Scientist: The target is a carboxypeptidase regulatory-like domain-containing protein from Erysipelotrichaceae, possibly just one domain of it.

Target sequence: MVDIATGYLRIEAYNTDQQPVNDAQVNIYHTDMKAENMIYQTTTGADGRTEDIALDAPDISLSMMQSNERPYEQYHVEVIKETFDIEETRNVQVFPENGSTLHVELQPSMQDYQRRNIRILEDHKMWLAQVNFNA

Our starting 74-residue minibinder: LPREGRYNILSQMARYYAKTGRTDEFRARFPDDAADVDEILAEVAALFARSSGDWGDQIESSYRHYQSVYDRLQ

Where does it sit?

Colleague: Across the target's helical Ile60 to Met64, its strands and loops from Asn91 to His103, and its tail from Arg119 to Phe133. All structures and binding outcomes here are computational estimates, not measurements. Each mutant alters the parent, the best binder so far.

Scientist: If we put phenylalanine in place of Tyr7 and tyrosine in place of His65, does the binder hold on any differently?

Colleague: Not really, by prediction, so the parent stays. Phe7, in helix 1, adds the target's Val131 to its Phe133 contact. Tyr65, in helix 4, keeps histidine's packing and hydrogen bond to the target's Ser63, losing one to the Pro96 backbone. Either ring seems to fit.

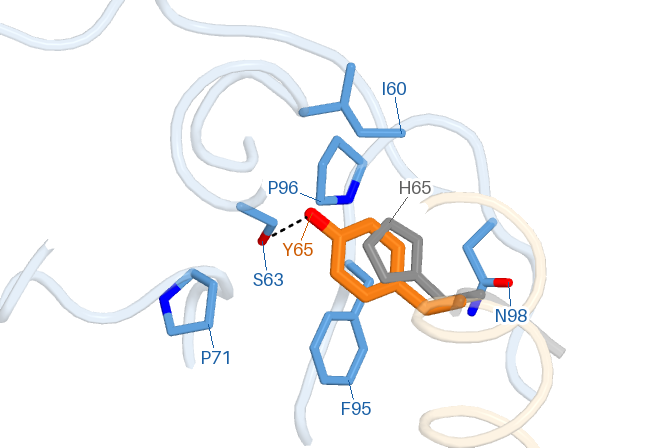
Tyrosine (orange) in place of His65 (gray), with target residues (blue) including Ile60, Ser63 and Phe95. Dashes in these pictures mark polar contacts in a single prediction; only those that persist from model to model count as bonds in the text.

Scientist: Do leucine in place of Arg15, asparagine in place of Ser51 and asparagine in place of Ser61 make a better binder?

Colleague: Yes, in the prediction, and this becomes the parent. Leu15 keeps packing against the target's His124 and Met126 without arginine's hydrogen bond. Asn51, in the loop, now hydrogen-bonds to the target's Glu122, while Asn61 trades bonds with Asn98 and Ser100 for the Thr101 backbone. The longer amides may reach better, but the credit can't be divided.

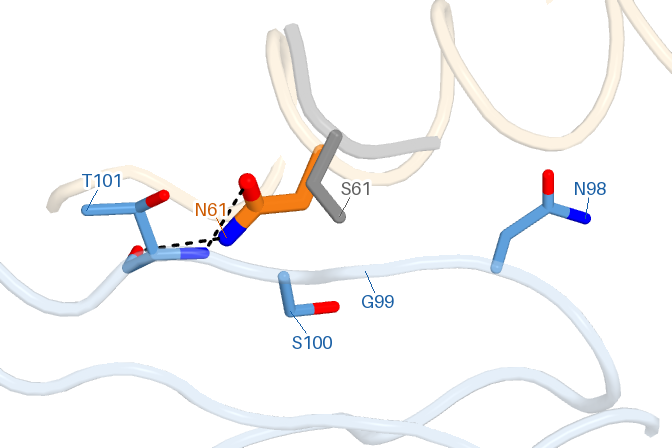
Asparagine in place of Ser61, beside target Asn98, Ser100 and Thr101.

Scientist: Are glutamate in place of Leu47 and arginine in place of Tyr66 expected to enhance or reduce affinity?

Colleague: To reduce it greatly. Glu47, in helix 3, gains a hydrogen bond to the target's His124, and Arg66 one to the Ser63 backbone. Those may not repay the cost of putting charges near hydrophobic target residues such as Met126 and Phe95.

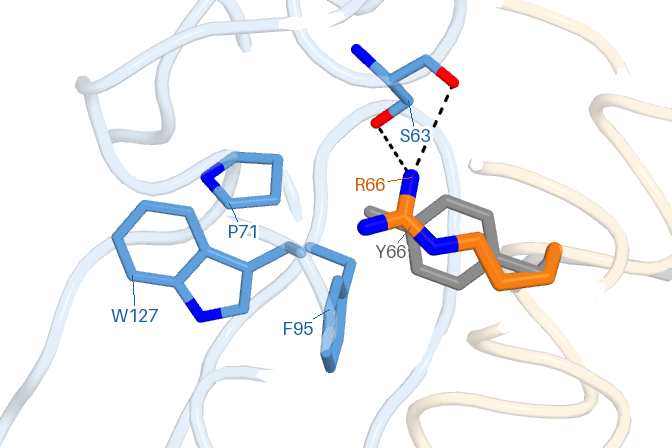
Arginine in place of Tyr66, near target Ser63, Phe95 and Trp127.

Scientist: Histidine in place of both Gly53 and Gly56, with lysine in place of Arg72: gain, loss or wash?

Colleague: A predicted loss. His53 meets the target's Glu122, while His56 finds no lasting partner. Lys72 keeps the salt bridge to the target's Glu97 but leaves Met64. The binder's Asn51 loses its contacts and Asp54 its salt bridge, so the loop may need its flexible glycines.

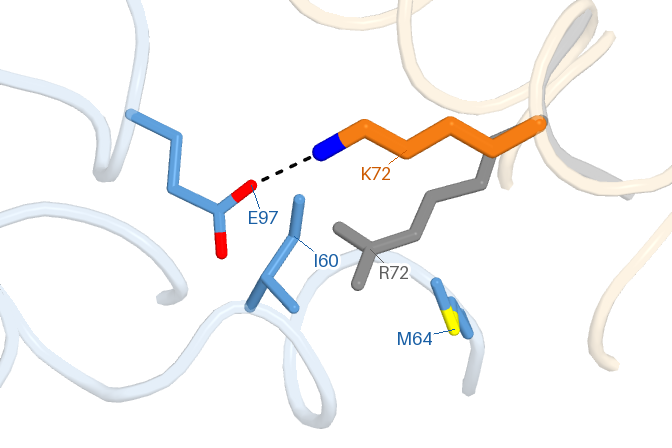
Lysine in place of Arg72, near target Met64 and Glu97.

Scientist: Choose a label for arginine in place of Tyr7 with serine in place of Asn51: beneficial, detrimental or neutral.

Colleague: Neutral, as modelled. Arg7 lets go of the target's Val131, and Ser51 still hydrogen-bonds to Glu122, without the packing. Neither lost contact looks essential.

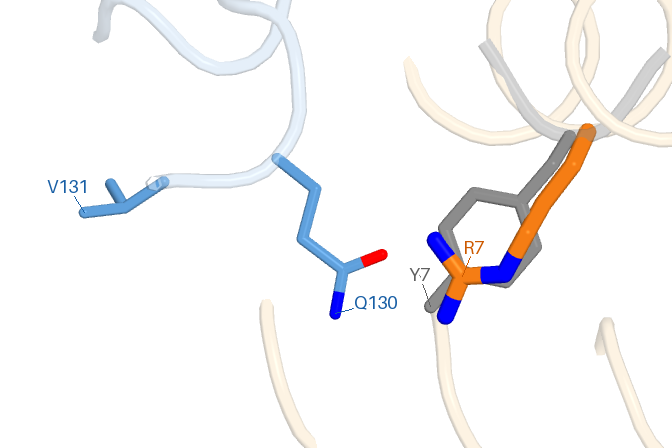
Arginine in place of Tyr7, near target Gln130 and Val131.

Scientist: With arginine in place of Glu43, and phenylalanine in place of both Asp57 and Val69, does the grip change?

Colleague: Yes, it is predicted to weaken sharply. Arg43 reaches the target's Met126, and Phe69 keeps valine's partners. Phe57 lies against the target's Val92, Leu102 and Leu121 but gives up aspartate's hydrogen bonds to His103, which hydrophobic contact may not replace.

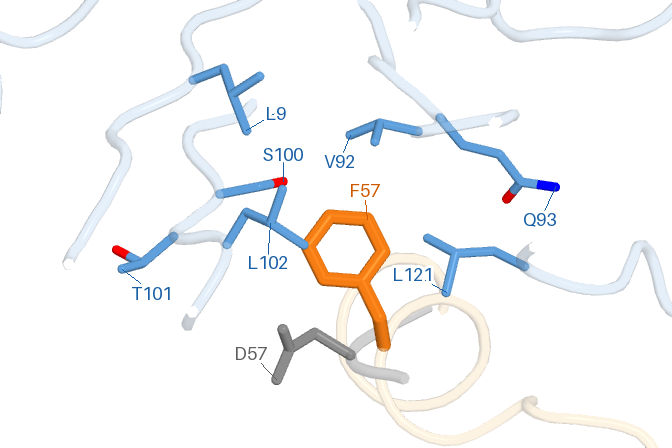
Phenylalanine in place of Asp57, among target Val92, Leu102 and Leu121.

Scientist: Do proline in place of Tyr7 and lysine in place of Ser62 improve the binder?

Colleague: No, it is computed to be about the same. Pro7 drops the target's Val131, again suggesting a tolerant position. Lys62 keeps the target's Phe95 and adds His124, without evident benefit.

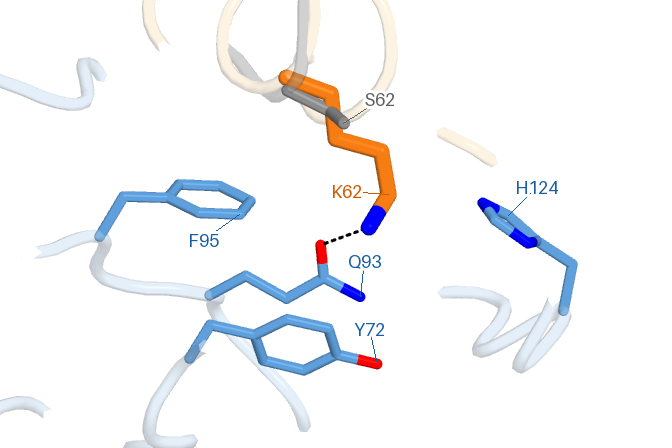
Lysine in place of Ser62, near target Phe95 and His124.

Scientist: Should tryptophan in place of Asp57 and threonine in place of Asn61 raise or lower affinity?

Colleague: They are expected to lower it. Trp57 packs as phenylalanine does, likewise losing the target's His103. Thr61 touches the target's Phe95 but abandons the Thr101 backbone. This strand seems to favor polar partners.

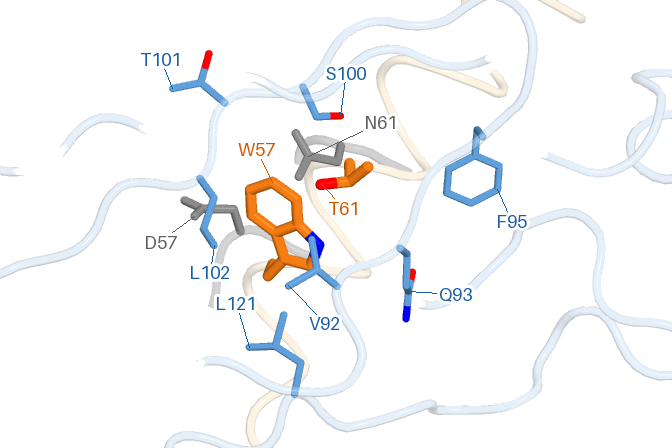
Tryptophan in place of Asp57 and threonine in place of Asn61, near target Phe95, Thr101 and Leu102.

Scientist: Quick check on arginine in place of Leu15 and asparagine in place of Gln58: gain, loss or wash?

Colleague: A predicted gain, making this the parent. The restored Arg15 hydrogen-bonds to the target's backbone at Met126 and Leu128, which leucine's side chain cannot do. Asn58 bonds to the target's backbone at both Asn91 and Gln93, where glutamine holds only Asn91. Either mutation could be responsible.

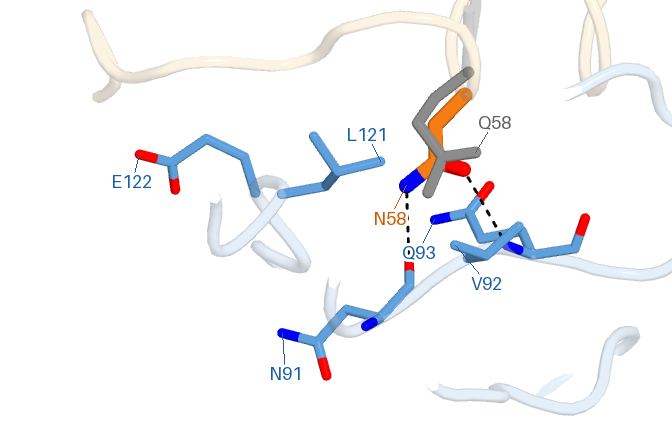
Asparagine in place of Gln58, beside target Asn91, Gln93 and Leu121.

Scientist: How would you label tyrosine in place of Arg3, glycine in place of Leu47 and threonine in place of Asp54?

Colleague: Detrimental, by prediction. Tyr3 loses the target's Phe133, and uncharged Thr54 keeps its backbone bond to Glu122 but forfeits the Arg119 salt bridge. Leu47 has little target contact to lose, though glycine may loosen its helix.

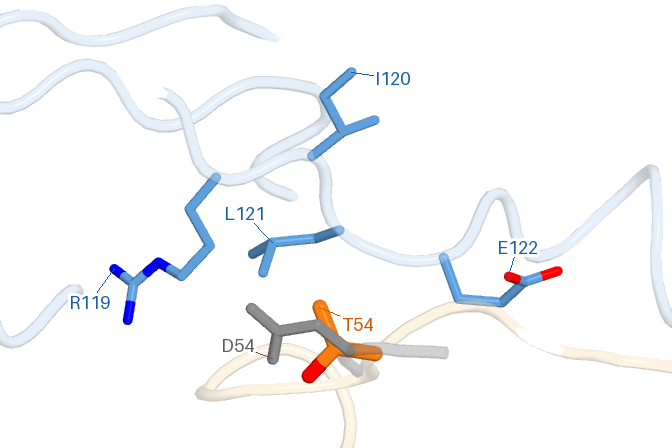
Threonine in place of Asp54, near target Arg119 and Glu122.

Scientist: With serine in place of Glu4 and leucine in place of Gly5, does it hold on differently?

Colleague: Yes, it is predicted to hold better, and both mutations carry forward. Ser4 exchanges packing against the target's Gln66 and Phe133 for a hydrogen bond to the Phe133 backbone. Leu5 reaches the target's Met64 and Met65, plausibly covering hydrophobic surface that glycine leaves open. The binder's Asn8 also gains a bond to the target's Val131 backbone.

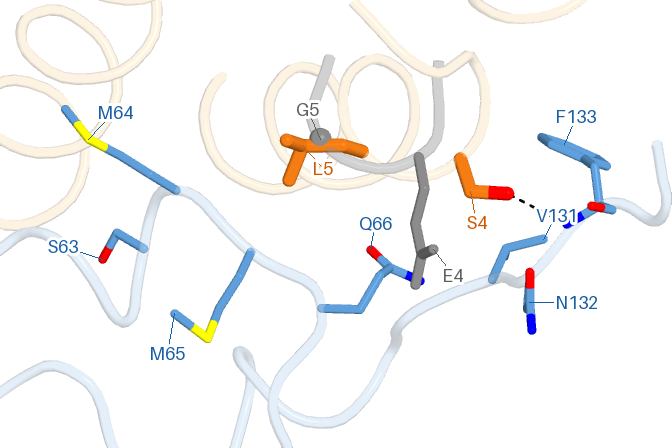
Serine in place of Glu4 and leucine in place of Gly5, near target Met64, Met65 and Phe133.

Scientist: Do tyrosine in place of Asp57 and histidine in place of Asn61 make a better binder?

Colleague: No, a worse one in the model. Tyr57 hydrogen-bonds to the target's Ser100 and Gln93 backbone but loses His103, like the other aromatics here. His61 switches from the target's Thr101 backbone to that of Phe95. The new bonds apparently don't compensate.

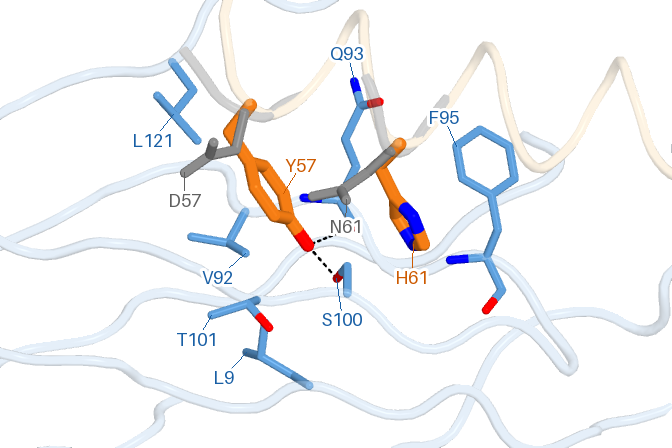
Tyrosine in place of Asp57 and histidine in place of Asn61, near target Gln93, Phe95 and Ser100.

Scientist: Would tyrosine in place of Arg15 and aspartate in place of Val69 enhance or reduce affinity?

Colleague: A large reduction is expected. Tyr15 still touches the target's Met126 but loses the backbone bond. Asp69 hydrogen-bonds to the target's Ser63 and leaves Ile60, and its charge probably suits that hydrophobic patch poorly.

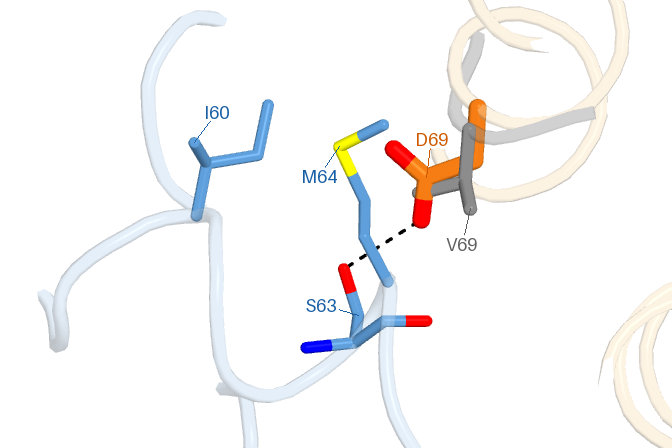
Aspartate in place of Val69, beside target Ile60, Ser63 and Met64.

Scientist: Serine in place of Asn8, leucine in place of Ile9 and histidine in place of Asn61: gain, loss or wash?

Colleague: A computed loss. Ser8 no longer bonds to the target's Val131 backbone, and the binder's Arg3 and Ser4 release Phe133. Leu9, like isoleucine, only grazes the target. His61 keeps the bond to the target's Thr101 here, so the looser tail may be the cause.

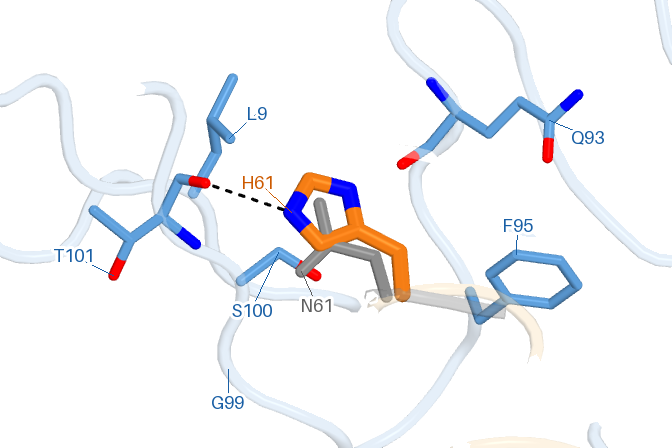
Histidine in place of Asn61, near target Gln93, Phe95 and Thr101.

Scientist: Which label fits histidine in place of Asn51, proline in place of Asp54 and glutamine in place of Tyr66?

Colleague: Detrimental, as predicted by the model. His51 loses asparagine's hydrogen bond to the target's His124, and Pro54 loses the Arg119 salt bridge. Gln66 picks up the target's Met126, seemingly too little to offset the loop's losses.

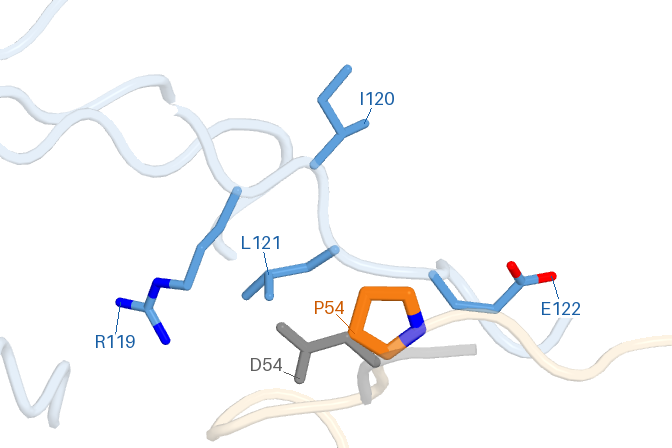
Proline in place of Asp54, near target Arg119 and Glu122.

Scientist: With tyrosine in place of Asn8, serine in place of Gly53 and glutamate in place of Arg64, does the hold change?

Colleague: Yes, the modelled hold weakens. Tyr8 trades the target's Val131 backbone for packing against Gln66 and Trp127. Ser53 gains a hydrogen bond to the target's Glu122, but Glu64 cannot donate arginine's bond to the Gly99 backbone. The lost backbone bonds may matter more.

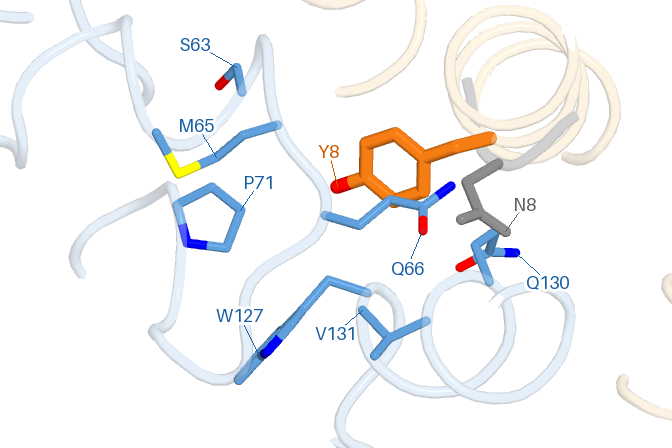
Tyrosine in place of Asn8, near target Gln66, Trp127 and Val131.

Scientist: Do threonine in place of Asn8 and tryptophan in place of Asn58 improve the binder?

Colleague: No, it is predicted to be much worse. Thr8 loses the target's Val131 backbone. Trp58 rests against the target's Tyr72 and Gln93, giving up the bonds to the Asn91 and Gln93 backbone. Small amides seem better suited to both spots.

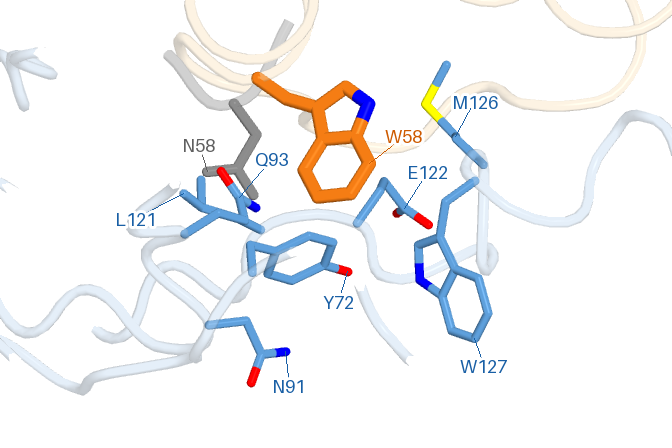
Tryptophan in place of Asn58, near target Tyr72, Asn91 and Gln93.

Scientist: Which design comes out best overall?

Colleague: The parent carrying Ser4, Leu5, Asn51, Asn58 and Asn61, with Arg15 restored. It is predicted to bind far better than the start, with a confidently modelled interface.

Its sequence: LPRSLRYNILSQMARYYAKTGRTDEFRARFPDDAADVDEILAEVAALFARNSGDWGDNIENSYRHYQSVYDRLQ

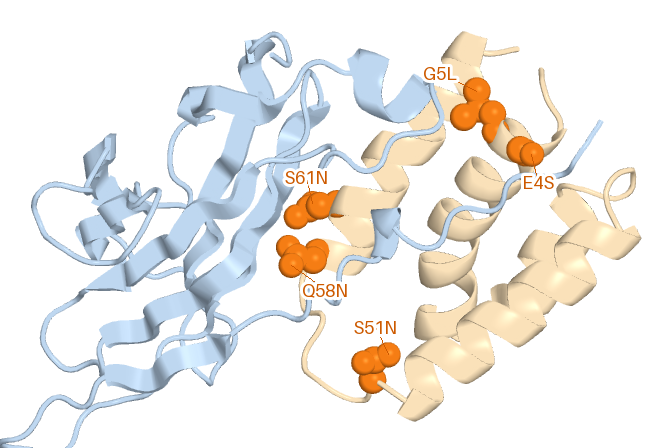
The final complex, target pale blue and binder pale orange, with side chains that differ from the start as orange spheres.

Scientist: So what does this target want?

Colleague: The predictions favor polar side chains that reach its backbone: the binder's Ser4, Asn8 and Arg15 along the tail, and Asp57, Asn58, Asn61 and Arg64 along the strands and their loop. In the binder's own loop, they favor Asn51 near the target's His124 and an acidic Asp54 opposite Arg119. The target's patch from Ile60 to Met65 suits hydrophobic residues at binder positions 5 and 69 and a ring at 65, while position 7 is forgiving.

They disfavor aromatics at binder positions 57 and 58, new charges at 47, 66 and 69, and replacing Asn8, Asp54 or the loop glycines. Since the mutations all come in combinations, each preference remains an inference.